Scientist: The target is an ArsR family transcriptional regulator from an unclassified Streptomyces, possibly just one domain of it. The site spans strands, loops and a helix, and the binder is an 89-residue helical minibinder.

Target sequence: MALLIGTGRARIMRALEMPKTTTAVAQSLGLAKSTVSQHLVVLTSAGIVWRQRLGGRVFYQLDHSGFALLEQLGD

Starting binder: MSRRRRTVREIVREALALQRRAVRRYKRRAAAAGGDEDSERVQQAYLTAVARIQIAALRALRRRAGLTLEEALDVRRYLQDENLRELRA

Predicted complex (target, then binder):
């Protein structure tokens, strides 16, 4: 996984097998929220992650493409 | 052929039933939530439950019904669309 998309993005994708806010991802991985946010913008633009709003909060989760990529890389 | 289709139908029916229960539980708990942190916990629990239902369904479609990954992911997309429709109802 890290060979194709970089270590930081791979870690975020794995964390998003279950839905999380930006803050929850940052806390889970020990990364700055700004770093996570930058990765989420790229992953969302690529269709790997989708964002959804629920009750005024934004959650992120792997989309169809993200799950397919994880399966290809031995997830 | 009809056995494969019957197996897919059973997996989807069960996942849809579980999603409907998750939506009902979420709506009850969201209405009862007393504050921002409690509301976030309820939201996270609901989204996690739905994700687990869909991952279990995807695995079952692959293993029991013999669907390819792309076929199983198409069914997962259908389950998510139906879940969103149920949530908004």
């Amino acid at each position: 996984m890290a060979l194709l998309i970089g270590t930081g993005r791979a870690r975020i994708m794995r964390a998003l097998e279950m839905p999380k806010t930006t803050t929850a991802v940052a806390q889970s991985l020990g990364l700055a929220k700004s770093t996570v946010s930058q990765h989420l913008v790229v992953l969302t633009s690529a269709g790997i992650v989708w964002r959804q709003r629920l009750g005024g909060r934004v959650f992120y989760q792997l989309d169809h493409s993200g799950f397919a990529l994880l399966e290809q890389l031995g997830d | 052929m009809s056995r494969r289709r019957r197996t897919v139908r059973e997996i989807v029916r069960e996942a849809l039933a579980l999603q409907r229960r998750a939506v009902r539980r979420y709506k009850r708990r969201a209405a009862a939530a007393g504050g921002d942190e409690d509301s976030e916990r309820v939201q996270q629990a609901y989204l996690t439950a739905v994700a687990r239902i869909q991952i279990a369904a995807l695995r079952a479609l692959r293993r029991r019904a013999g669907l390819t990954l792309e076929e199983a992911l198409d069914v997962r997309r259908y389950l998510q669309d139906e879940n969103l429709r149920e949530l908004r109802a």

Colleague: All structures and outcomes here are computed predictions, not laboratory measurements. Each mutant is built on and compared with the reference, the best design so far.

Scientist: In the binder's second helix, Asp36 forms a salt bridge and a backbone hydrogen bond with target Arg57, while Leu47 rests against target Pro19, Leu54 and Phe59. Does D36N+L47E damage the interface?

Colleague: Yes, predicted binding suffers badly, and the mutant has no reliable placement. Losing a charge pair and putting an acid in a hydrophobic patch could each be responsible.

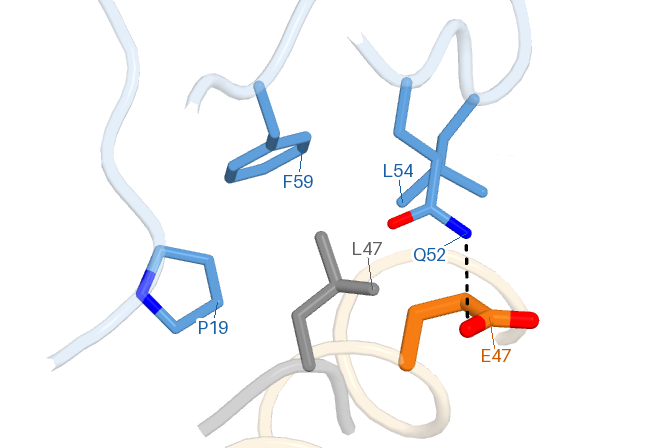
L47E beside target Pro19, Gln52, Leu54 and Phe59, with the old side chain gray, the new one orange and target residues blue. Each close-up shows one of several predicted models, with close polar atoms joined by dashes; the text counts only contacts that most of the models share.

Scientist: Binder Ile55, on the same helix, touches target Met18 and Phe67. Does I55R strengthen binding?

Colleague: No, predicted binding stays about the same. The arginine pairs with target Glu17, but the hydrophobic contacts go, as do those of binder Leu69 and Leu73. Gain and loss may cancel.

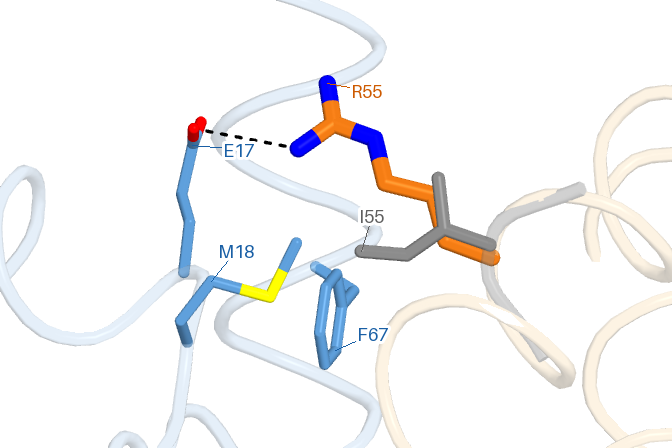
I55R beside target Glu17, Met18 and Phe67.

Scientist: Leu69, in the binder's third helix, touches target Glu71. Is L69N an improvement or a regression?

Colleague: Neither; it is predicted to perform on par. Asparagine makes no lasting contact, so leucine's probably contributes little.

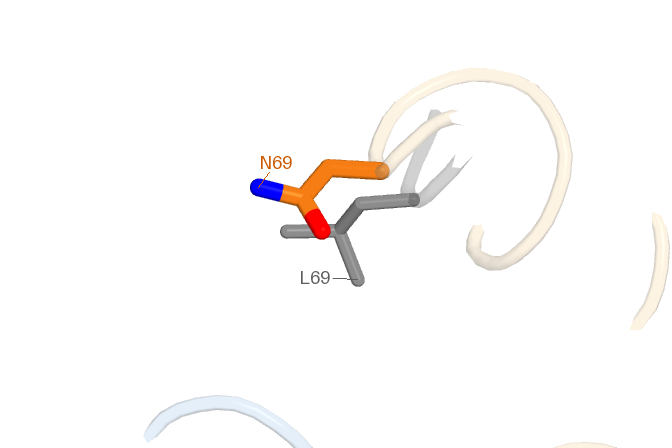
L69N, with the old binder laid onto the new pose and no target residue close enough to draw.

Scientist: Further along, binder Arg76 lies against target Phe67. Would R76L tighten or loosen the grip?

Colleague: Tighten it, by the prediction, so this becomes the reference. Leu76 meets target His64. Binder Gln54 gains a hydrogen bond to that histidine and binder Arg59 pairs with target Glu71, although Leu69 and Leu73 lose their contacts. A shorter, uncharged side chain may let the helices settle better around His64.

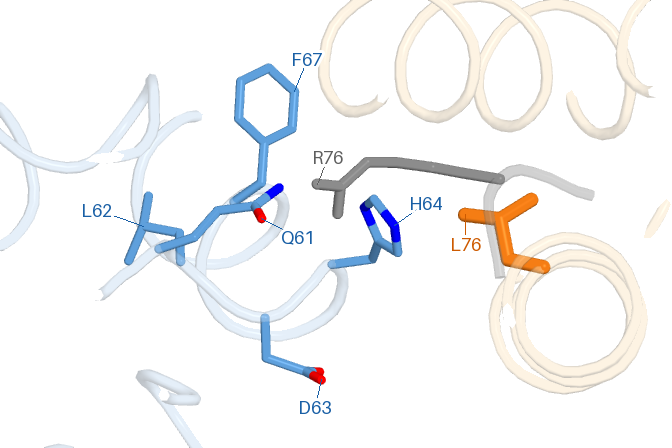
R76L beside target Gln61, Leu62, Asp63, His64 and Phe67.

Scientist: Binder Ile55 now touches just target Phe67. Does I55V strengthen or weaken the complex?

Colleague: It weakens the modelled complex. Valine still reaches Phe67, so the contacts don't explain the drop; perhaps it fills the space less well.

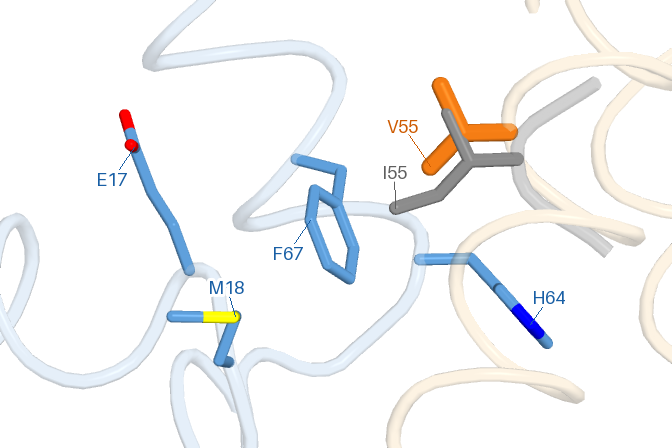
I55V beside target Glu17, Met18, His64 and Phe67.

Scientist: Take the same isoleucine against Phe67 and try I55R with Leu76 present. Stronger or weaker?

Colleague: Stronger in the prediction, and the swap is kept. Arg55 hydrogen-bonds to the target's Glu17 and Leu62 backbones and to His64, while lying against His64 and Phe67. Binder Glu40 also gains a hydrogen bond to target Thr21. Since this swap was neutral earlier, Leu76 seems to permit an arrangement that uses both arginine's long stem and its polar tip.

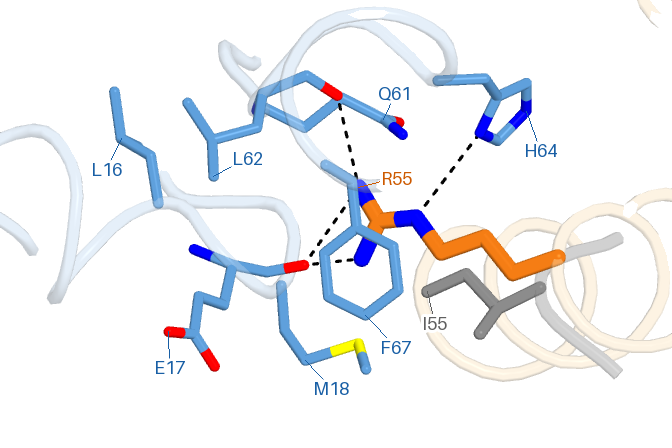
I55R beside target Leu16, Glu17, Met18, Gln61, Leu62, His64 and Phe67.

Scientist: Binder Leu47 touches target Pro19, Gln52, Leu54 and Phe59, and third-helix Gln80 only grazes target Trp50 and His64. Does L47V+Q80R harm the interface?

Colleague: No, it is predicted to benefit binding, and both swaps carry forward. Val47 keeps Pro19 and Phe59, while Arg80 lies against Trp50 and forms a salt bridge with target Asp63. Binder Ala51, Leu58 and Leu84 gain contacts with Pro19, Phe67 and Trp50 respectively, though binder Asp36, Ser39 and Glu40 lose hydrogen bonds. The new charge pair or a closer fit around valine could explain the gain.

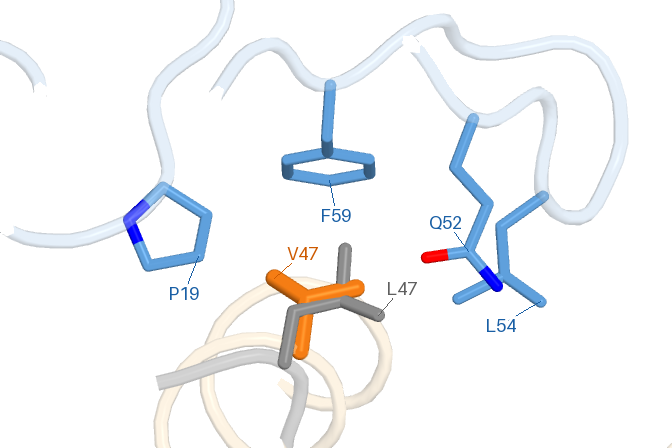
L47V beside target Pro19, Gln52, Leu54 and Phe59.

Scientist: In the binder's second helix, Glu40 forms a salt bridge with target Arg57, and Tyr46 touches target Leu54. Does E40I+Y46K strengthen binding?

Colleague: No, predicted binding gets far weaker, with no dependable pose. The mutant removes an acid beside Arg57 and puts a positive charge by a hydrophobic residue; either could hurt.

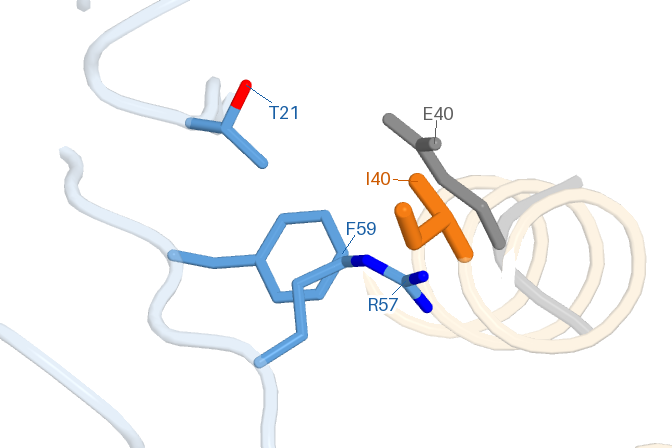
E40I, with the mutant laid onto the earlier design's pose, beside target Thr21, Arg57 and Phe59.

Scientist: Binder Leu84, late in the third helix, touches target Trp50. Is L84A a step forward or back?

Colleague: Neither, as modelled. Alanine loses that contact, and binder Leu87 leaves target Leu54, suggesting this end of the helix carries little load.

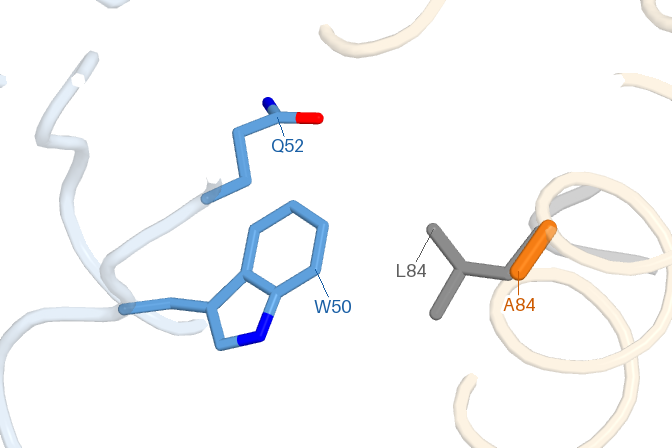
L84A beside target Trp50 and Gln52.

Scientist: Back to binder Tyr46, against target Leu54. Would Y46M tighten or loosen the hold?

Colleague: Neither is predicted. Methionine keeps the contact, so an aromatic ring seems unnecessary. Elsewhere, small gains, including binder Asp36's backbone hydrogen bond to target Arg57, come with lost contacts at binder Tyr26 and Leu58.

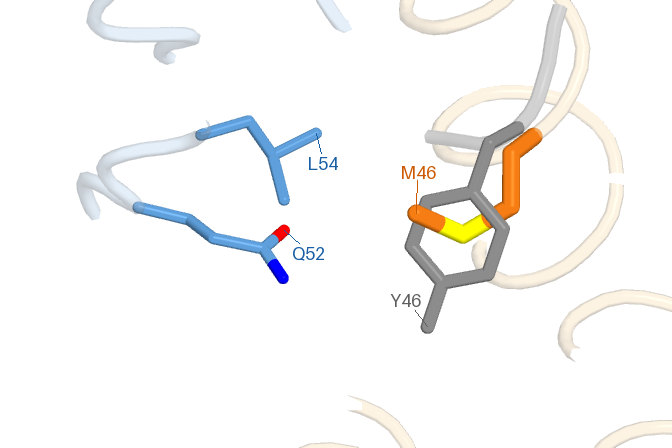
Y46M beside target Gln52 and Leu54.

Scientist: Binder Leu73, in the third helix, now touches target His64 and Ser65. Does L73I strengthen or weaken the complex?

Colleague: It does neither in the prediction. Isoleucine, similar in size and greasiness, keeps both contacts. Binder Arg80 gains contact with His64, while binder Gln54 loses its hydrogen bond there.

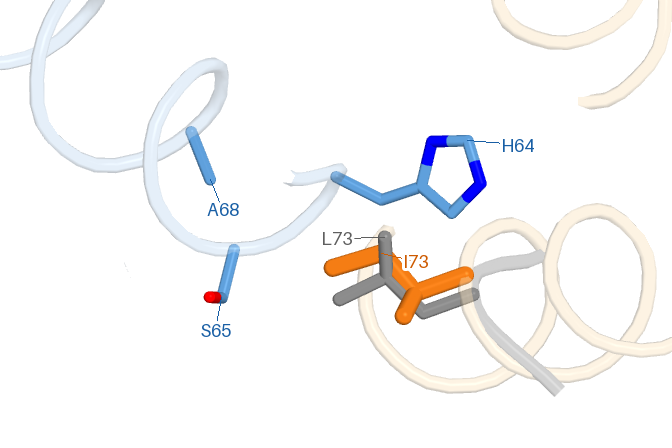
L73I beside target His64, Ser65 and Ala68.

Scientist: Binder Arg80 engages target Trp50 and Asp63. Pick the word for R80Y: stronger or weaker?

Colleague: Weaker, as computed. Tyrosine still meets Trp50, but the salt bridge goes, along with binder Leu84's contact. As Leu84 appears dispensable, the lost charge is the likelier cause.

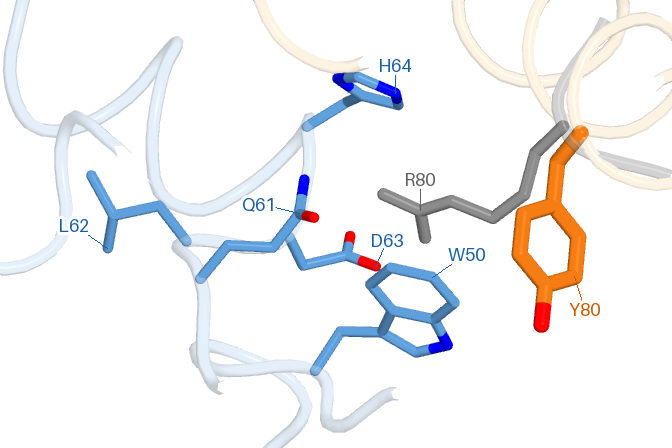
R80Y beside target Trp50, Gln61, Leu62, Asp63 and His64.

Scientist: Ala30, in the binder's first helix, has no persistent target contact. Does A30R damage the interface?

Colleague: No, predicted binding holds. Arginine finds no steady partner either, so this position probably lies outside the interface.

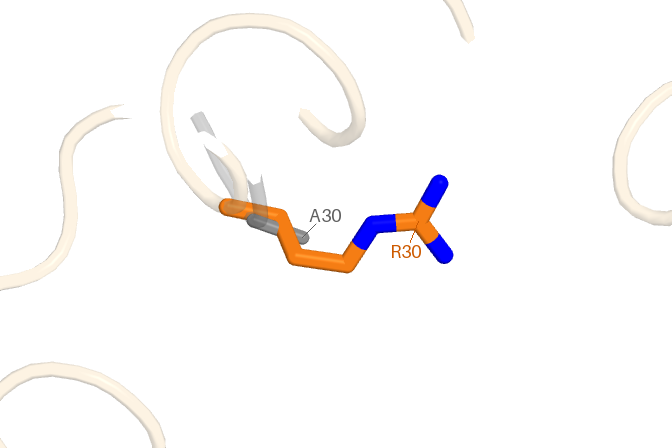
A30R, with no target residue close enough to draw.

Scientist: Binder Ser39, in the second helix, brushes target Arg57, and Tyr46 touches target Leu54. Does S39D+Y46V strengthen binding?

Colleague: No, it is expected to stay about the same. Asp39 forms no salt bridge, and Val46 hardly reaches Leu54. Binder Gln43 loses its hydrogen bond to the Leu54 backbone, and binder Leu58 leaves target Phe67. Both swapped positions look tolerant, though opposing effects could cancel.

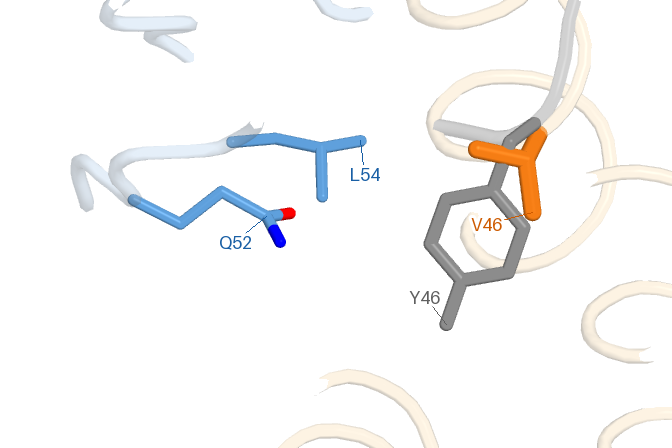
Y46V beside target Gln52 and Leu54.

Scientist: Binder Ser39 skims Arg57, and Val47 touches target Pro19 and Phe59. Is S39G+V47L an improvement or a regression?

Colleague: A predicted regression. Gly39 remains marginal, Leu47 adds target Leu54, and binder Asp36 regains its backbone hydrogen bond, so the contacts don't account for it. Glycine may destabilize the helix, or leucine may crowd the fit.

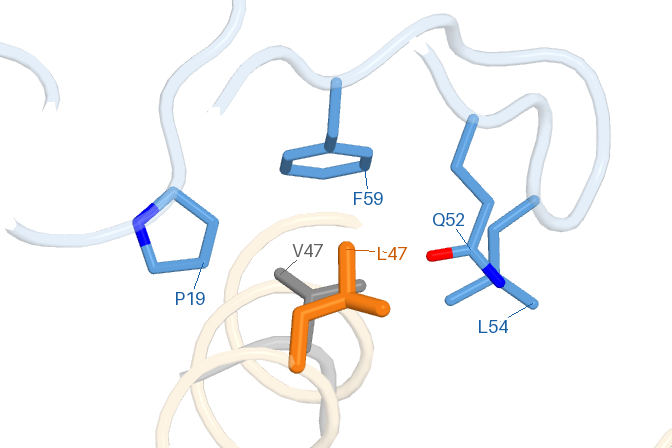
V47L beside target Pro19, Gln52, Leu54 and Phe59.

Scientist: Binder Glu40 pairs with target Arg57, and Arg80 with target Asp63 beside Trp50. Would E40F+R80F tighten or loosen the grip?

Colleague: Loosen it greatly, by the prediction. Phe40 touches Arg57 and target Phe59, and Phe80 touches Trp50, but both salt bridges vanish. Binder Gln43's bond to the target backbone and Leu84's contact also go, though Asp36 gains a backbone hydrogen bond. Rings apparently cannot replace the charge pairs, but the individual costs are unknown.

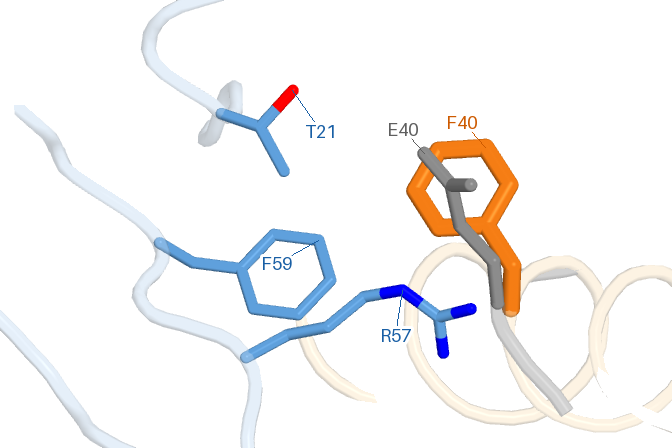
E40F beside target Thr21, Arg57 and Phe59.

Scientist: Binder Gln54, in the second helix, lies against target His64 and hydrogen-bonds to it. Does Q54A strengthen or weaken the complex?

Colleague: Neither, as modelled. Alanine scarcely reaches His64, while binder Arg80 gains contact with it. With several neighbours around the histidine, that hydrogen bond seems expendable.

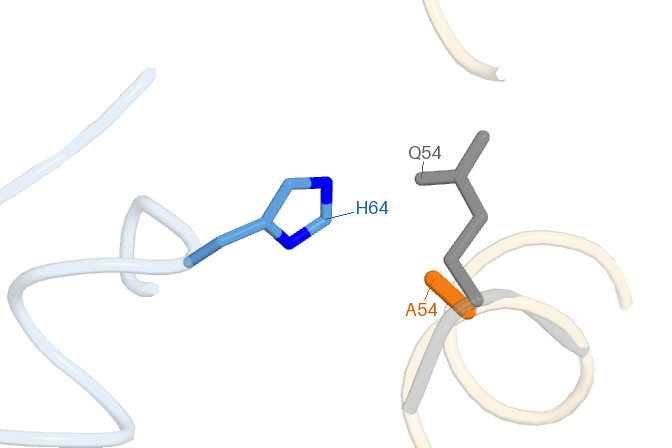
Q54A beside target His64.

Scientist: Which design comes out best overall?

Colleague: The one carrying L47V+I55R+R76L+Q80R. Its predicted binding is far better than the start's, and its modelled interface is confident.

Final binder: MSRRRRTVREIVREALALQRRAVRRYKRRAAAAGGDEDSERVQQAYVTAVARIQRAALRALRRRAGLTLEEALDVLRYLRDENLRELRA

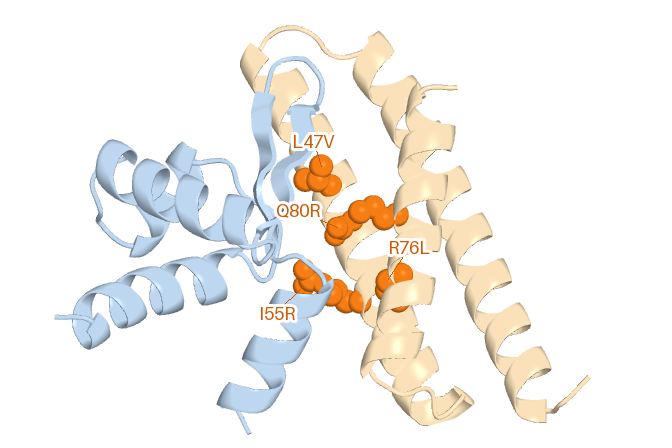
The whole final complex, with the target pale blue, the binder pale orange and side chains that differ from the start as orange spheres.

Scientist: So what does this target want from a binder?

Colleague: The predictions favor charged anchors around a hydrophobic middle. Binder Asp36 and Glu40 supply acids for target Arg57, and Arg80 supplies a positive charge for target Asp63 while covering Trp50. They favor leucine at binder position 76, against target His64, together with arginine at 55 to reach the target's backbone. A compact hydrophobic residue at 47 appears to suit target Pro19 and Phe59, though it was never changed alone. Binder Gln43 and Gln44 also hydrogen-bond to the target's backbone, but are untested.

Binder positions 30, 46, 54, 69, 73 and 84 each tolerate at least one swap. The predictions argue against valine at 55 and an aromatic at 80. On evidence from paired swaps only, they also discourage removing the acids at 36 or 40, placing charges at 46 or 47, and combining glycine at 39 with leucine at 47.